The target is the DM10 domain of EF-hand domain-containing family member C2 from Danio rerio: DKQVLCFDAYFNEAVPQRREEKYRVRKCKIYFYLEDDTIQVVEPEFKNSGIPQGTLIRRHRIPLPAPKDDCFYNVHHFNINQEVLFYSRNFMITDCDPFTRNFLVKMG

The starting antibody Fv, numbered sequentially along each chain, is: VH: QVQLQESGPGLVKPSETLSLTCTVSGFSVSSFDWHWVRQAPGKGLEWLGVIYYDGNTIYNTPFTSRLTISVDTSKNQFSLKLSSVTAADTAVYYCARELALYLDHWGQGTLVTVSS VL: EIVLTQSPDFQSVTPKEKVTITCRASQSVFIFLHWYQQKPDQSPKLLIKHATELVSGIPSRFSGSGSGTDFTLTINSLEAEDAATYYCQQSSDERPTFGQGTKLEIK

The two are predicted to dock like this:
């Protein structure tokens, strides 16, 4: 199936020049492609970067963290209020679009 | 362990086709993405192209008209053909495996000289 | 095409000193910047993956930092065997590119 799930997510990044000094929240969308279990992460409104679609992580299969890194993420790893670790970066999933919500309810 | 070994003629005449094969052991060639990278004498690394596990290919822009990368699953090999070669194509050619968007295993390299 | 510019092109360094090599990308590559070491007549060897992750079997004196466009490879307490050419490589785009290389000599 060529359907795509869309999740709202964020990750934290240190920003030493800000008043808080410790971190900045960066919001992004995680797309999960049901046809092949590939994942793409985009950052909305990525200013004047050389990345055409604001892509943060280009579409590919992402391995699970060690020690399960011989397997890849699948659809069951994604839900609201779950964290996913893509390589060295934690993403917290906070919401999803209506299509994805309906899909997750039907999946159980 | 995973081992990659390039093979092919070390000398190719101008205007002919350079043909190399990378033999993979330790893993199935159909399970990963495979790259070719070259290095002209005294120069840096130049990426040539990739063949993905699903058979799709992407080539570096200057080579799109001359380069073909293919896989032979029965021999657990993947190959490079570069047509219409010139002296500028003289280089050490490396095959490499991609894991999680980095090249974790490289062959030892094979020098191909383009000369009359 | 994403251009990676390394600095310096060449550096002669005394053993046991700290060495810093930088790589600047022409556009953001997020964390998809990797470092390779190449000794004379050898194939490249992966040192650091995903900007900061040390590859298993690589000495802990090597480390990587950065995200986005500015990246650094650091060698704490340089050893004689670290004399080599170092390359950064991005894989954020579907067409990977390499930096021009940084040659380290030990003096």

All structures and effects on binding described here are computed predictions, not laboratory measurements.

The first design, VH Y53R + VL F30Y + VL S92Q, is predicted to stabilize binding and becomes the parent sequence. In CDR-H2, arginine keeps the tyrosine's packing against target R61, despite their like charges, and adds a hydrogen bond to the backbone of target D36. In CDR-L1, tyrosine retains target L56, I57 and R89, gives up F11 and hydrogen-bonds to R89. In CDR-L3, where serine only grazes target R58, the longer glutamine bonds to the backbone of target T55 and L56. These bonds plausibly outweigh the new proximity of VH D54 to the acidic target E35 and D36, although no single mutation can be credited.

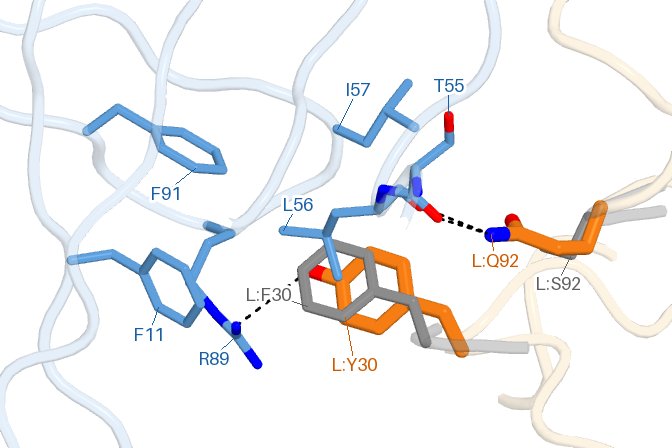
VL F30Y + VL S92Q beside target F11, T55, L56, I57 and R89, with old side chains gray, new ones orange and target residues blue. These views use one predicted model apiece and draw its polar contacts as dashes; the description keeps to bonds found in a majority of the models.

One would expect the VH L101D variant to bind far more weakly than the parent sequence. This CDR-H3 leucine rests against target R58 and H60, whereas aspartate leaves no reliable pose. Although the neighbouring arginine might seem to invite an acid, the site apparently needs nonpolar packing.

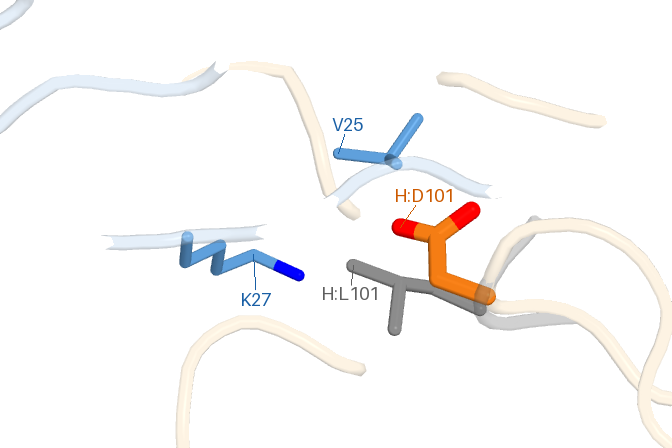
VH L101D near target V25 and K27, with the old binder overlaid on the new pose.

Predicted binding after VH R53K + VL S91G + VL Q92L deteriorates sharply. The Fv cannot be placed with confidence. Removing the two side chains that bond to the target backbone at D36, T55 and L56 is a possible cause, but the three effects cannot be separated here.

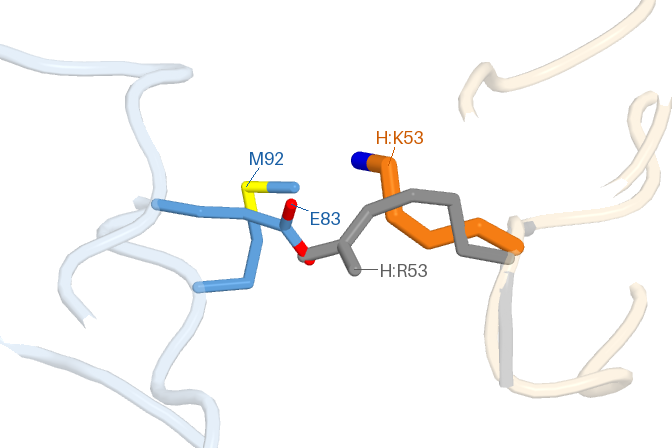
VH R53K near target E83 and M92, with the old binder overlaid on the new pose.

Alone, VL S91G is computed to be stabilizing and joins the parent sequence. Both residues bond to target R58 through their own backbone, so the contacts do not explain the gain; glycine may let CDR-L3 settle more easily. The preceding loss therefore probably involves the other two mutations.

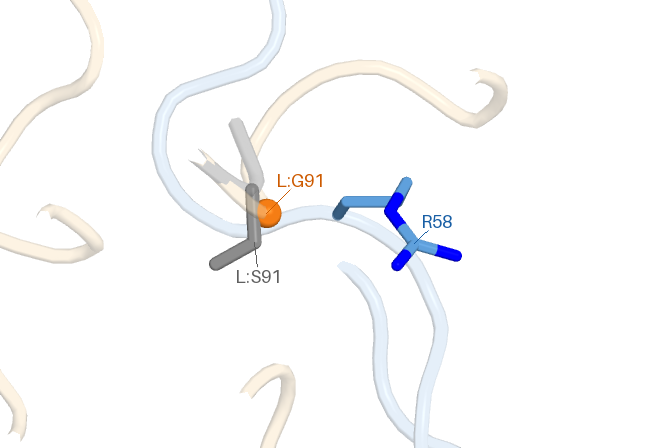
VL S91G beside target R58.

The VH L101W + VL E94Q variant is expected to bind much more weakly. In the parent sequence, the leucine lies against target H60 and the CDR-L3 glutamate merely brushes target R58; the variant has no dependable pose. Tryptophan may be too bulky, though the lost negative charge could also matter.

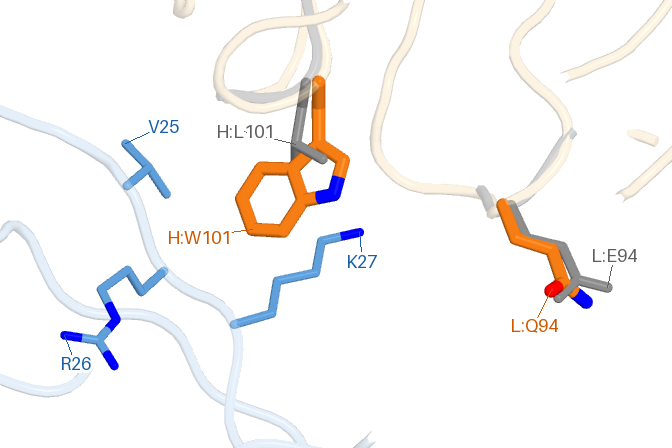
VH L101W + VL E94Q near target V25, R26 and K27, with the old binder overlaid on the new pose.

Modelled binding after VL P96L deteriorates. The proline has no steady contact with the target, and leucine gains only a glancing one with target R58, while the VL Q92 backbone loses its bond to that residue. Proline may thus serve indirectly, by shaping CDR-L3.

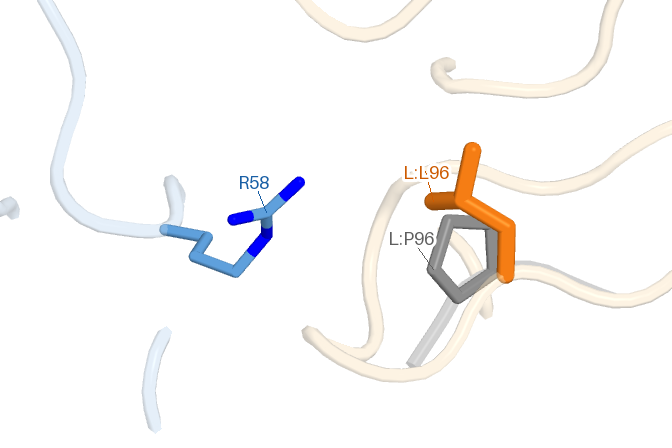
VL P96L beside target R58.

For VH R53S + VL Y30F, the predicted effect is destabilizing. The short serine reaches neither D36 nor R61 of the target, while phenylalanine keeps the tyrosine's packing and adds target F11. Elsewhere, VH L99, VH A100 and VL I31 lose target F72, P63 and Y87, respectively, suggesting a loosening that spreads beyond the mutated sites.

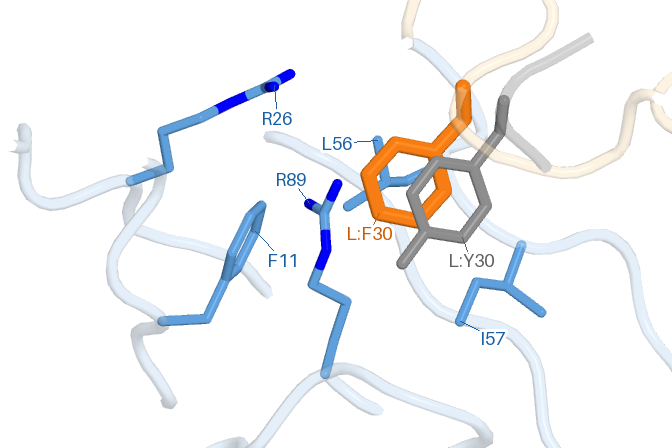
VL Y30F among target F11, L56, I57 and R89.

One would expect VL Q92D + VL D93Y to weaken binding greatly. Both original residues bond through their backbones to target R58, and the glutamine also engages target T55 and L56. No credible pose remains, perhaps because aspartate is shorter and lacks the amide's hydrogen-bond donor, or because tyrosine crowds the loop.

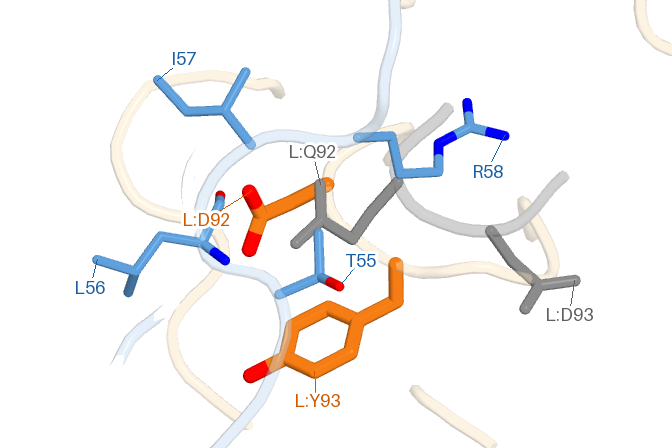
VL Q92D + VL D93Y beside target T55, L56, I57 and R58.

Computed binding after VH R53Y + VL Y30F + VL Q92E falls steeply, and the pose becomes uncertain. Two mutations restore starting residues, one removing the arginine that bonds to target D36. The third preserves glutamine's shape, but a carboxylate cannot donate hydrogen bonds to backbone carbonyls, which may make it unsuitable beside target T55 and L56.

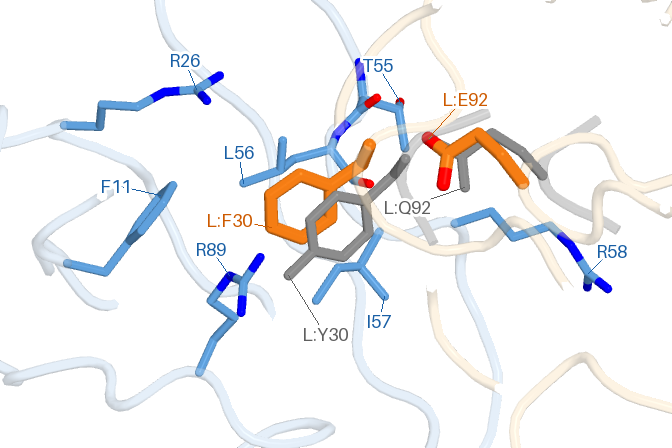
VL Y30F + VL Q92E among target F11, T55 to R58 and R89.

The combination VH D54N + VL R95L is predicted to be stabilizing, and both mutations are carried forward. In CDR-H2, a neutral amide replaces an acid close to target E35 and D36, touching them only lightly and presumably easing repulsion. VL position 95 makes no steady contact before or after, but nearby VL Q92 gains a bond to the backbone of target R58.

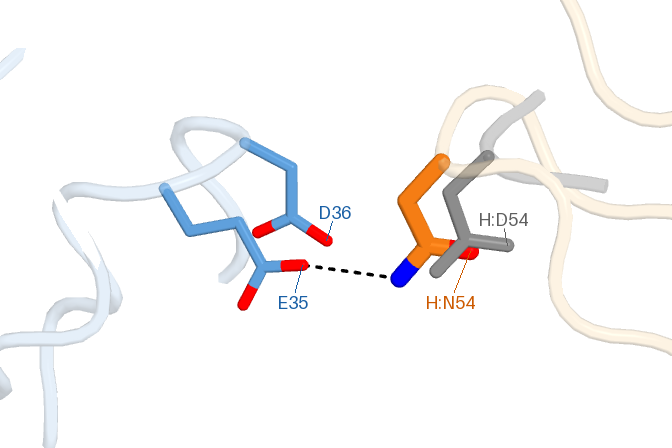
VH D54N beside target E35 and D36.

The reversion VH N54D is expected to bind more weakly than the new parent sequence. Aspartate holds no steady contact with the target, and VL Q92 loses its newly gained bond. Because VL L95 is retained, this design isolates the benefit of asparagine, consistent with the acidic target loop disfavoring another acid.

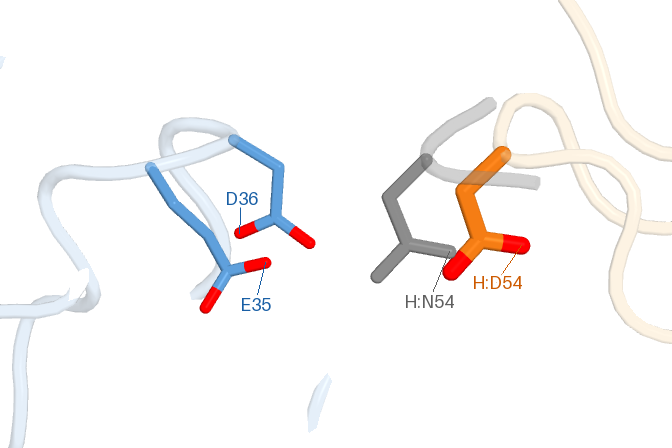
VH N54D beside target E35 and D36.

Predicted binding after VL G91E deteriorates severely. Glutamate keeps the backbone bond to target R58 and adds a salt bridge, and VH L101 also comes to rest on that arginine. However, VL Q92 loses its bonds to target L56 and R58. The charge pair apparently cannot repay the disruption of this neighbouring network.

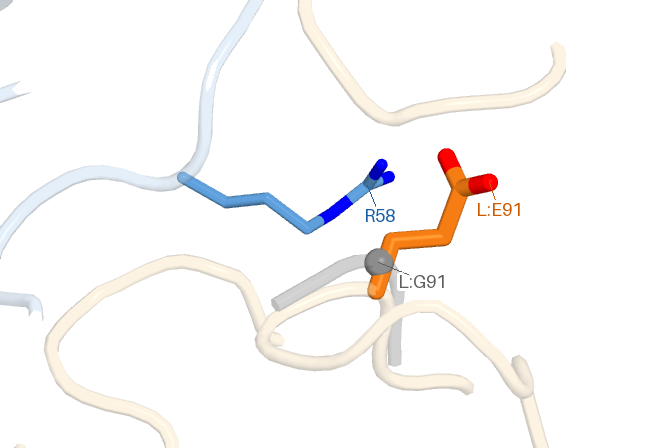
VL G91E beside target R58.

The design VH S31G + VL Y30F + VL D93E is modelled as destabilizing. The backbone bonds from VH position 31, in CDR-H1, to target R61 and from VL position 93 to target R58 survive, but the VL ring at position 30 leaves target L56 and I57 for R89. VH A100 loses target Y87, and VL Q92 loses its bonds to the target backbone at L56 and R58. New contacts from VH N54 to target E35 and D36 seem insufficient compensation.

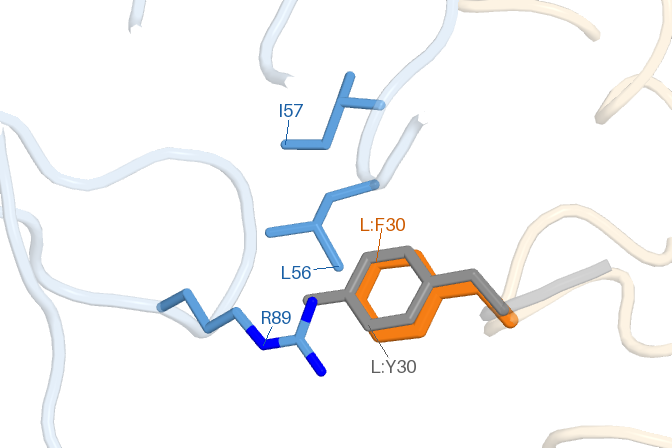
VL Y30F beside target L56, I57 and R89.

One would expect the VH F32Y + VL Q92R variant to bind far less tightly. The CDR-H1 phenylalanine only skims target R61 and F72, whereas the glutamine bonds to target T55, L56 and R58. Placing a long cation beside that arginine is the likelier cause, though there is no trustworthy pose to confirm it.

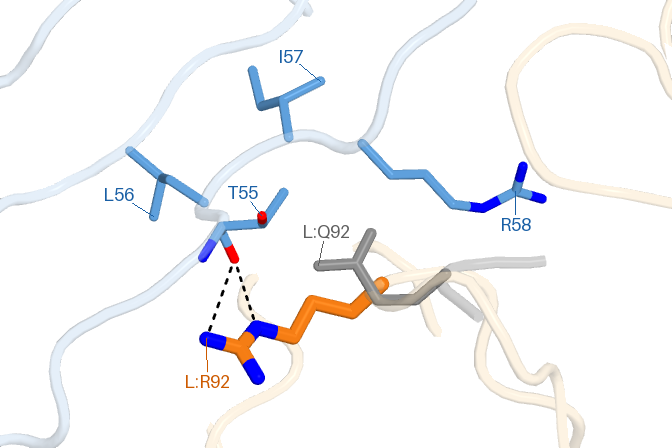
VL Q92R beside target T55, L56, I57 and R58.

Computed binding after VL F32M worsens greatly. This CDR-L1 ring lies against target I57, H60 and Y87, and methionine fails to retain H60. VL Y30 also loses target L56, and VL Q92 its bonds to target R58, although VH L101 gains contact there. A flat, rigid ring probably braces both VL loops better than a flexible chain.

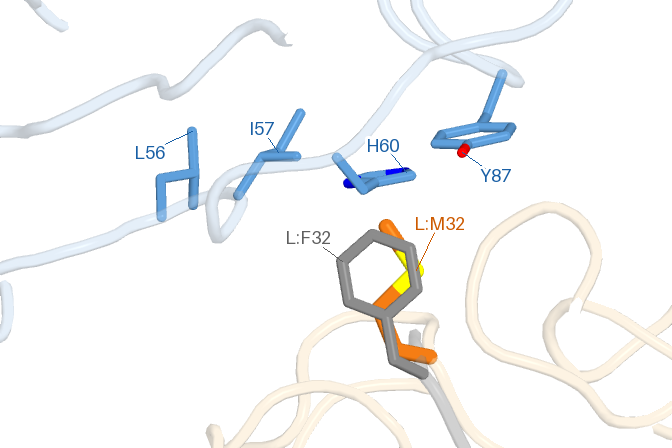
VL F32M among target L56, I57, H60 and Y87.

The pair VL Y30F + VL Q92L is predicted to be strongly destabilizing. Leucine keeps its own backbone bond to target R58, but its side chain cannot bond to the target backbone. VH R53, L99 and A100 also lose target D36, F72 and P63, respectively. The gains, including VL F30 against target F11 and R89 and a salt bridge from VH E98 to target R58, appear to count for less.

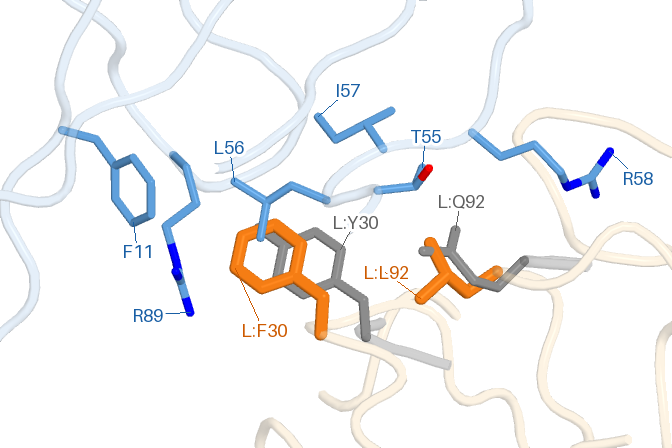
VL Y30F + VL Q92L among target F11, T55 to R58 and R89.

The VH A100S + VL D93E + VL E94D variant is expected to bind much more weakly, and its placement is unresolved. Serine introduces a hydroxyl where the CDR-H3 alanine nestles against target P63 and Y87, while the VL mutations alter side-chain length near target R58. Either could be responsible, conservative as they look.

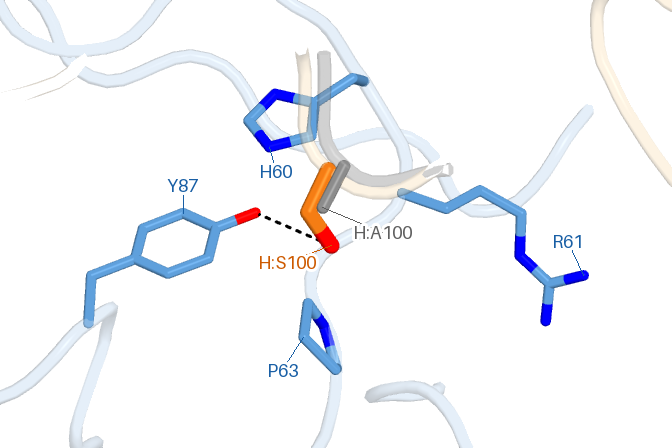
VH A100S among target H60, R61, P63 and Y87.

Modelled binding after VL Q92V deteriorates drastically, leaving no convincing pose. Short, branched and nonpolar, valine cannot reproduce the amide's bonds to target T55, L56 and R58. This single mutation supports the inference that losing the glutamine contributes to the earlier losses involving this position.

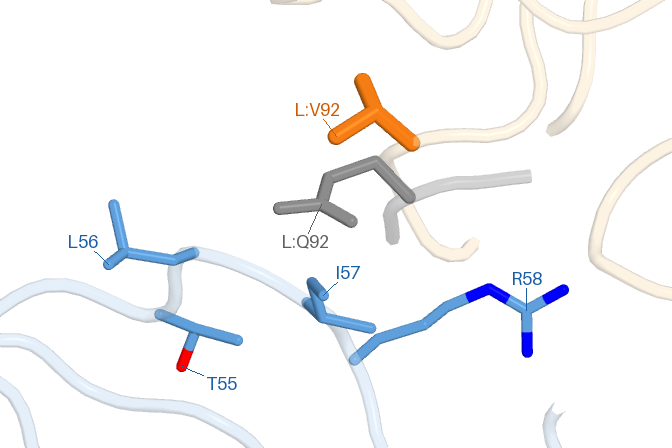
VL Q92V beside target T55, L56, I57 and R58.

The best design overall carries VH Y53R + VH D54N + VL F30Y + VL S91G + VL S92Q + VL R95L. It has a confidently modelled interface and is predicted to bind far better than the starting Fv.

Its sequence is: VH: QVQLQESGPGLVKPSETLSLTCTVSGFSVSSFDWHWVRQAPGKGLEWLGVIYRNGNTIYNTPFTSRLTISVDTSKNQFSLKLSSVTAADTAVYYCARELALYLDHWGQGTLVTVSS VL: EIVLTQSPDFQSVTPKEKVTITCRASQSVYIFLHWYQQKPDQSPKLLIKHATELVSGIPSRFSGSGSGTDFTLTINSLEAEDAATYYCQQGQDELPTFGQGTKLEIK

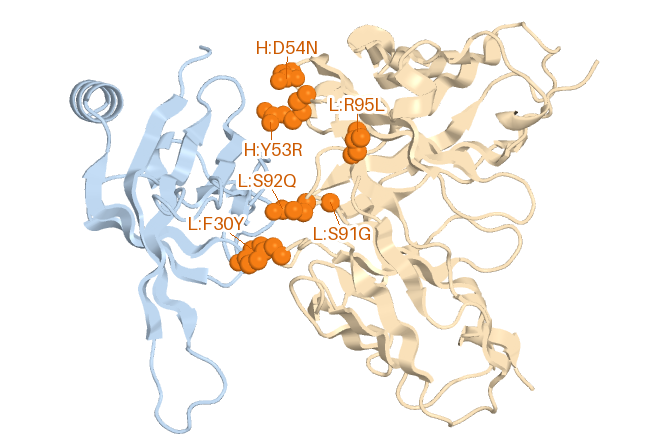
The final complex, with the target pale blue, the binder pale orange and side chains that differ from the start as orange spheres.

Taken together, the predictions favor a binder that hydrogen-bonds along target T55 to R58. Glutamine at VL 92 is central, flanked by backbone bonds from VL G91 and D93 and probably supported by VL P96. Around it they favor close packing: an aromatic ring at VL 32 against target I57, H60 and Y87, and leucine at VH 101 against target H60. Tyrosine at VL 30, alanine at VH 100 and arginine at VH 53 also appear preferred, although that evidence comes only from combined mutations. Beside target E35 and D36, neutral asparagine is favored at VH 54. The predictions disfavor acids at VH 54, VH 101 and VL 91, and they disfavor gaining a salt bridge or extra packing at the expense of the hydrogen bonds made by VL Q92.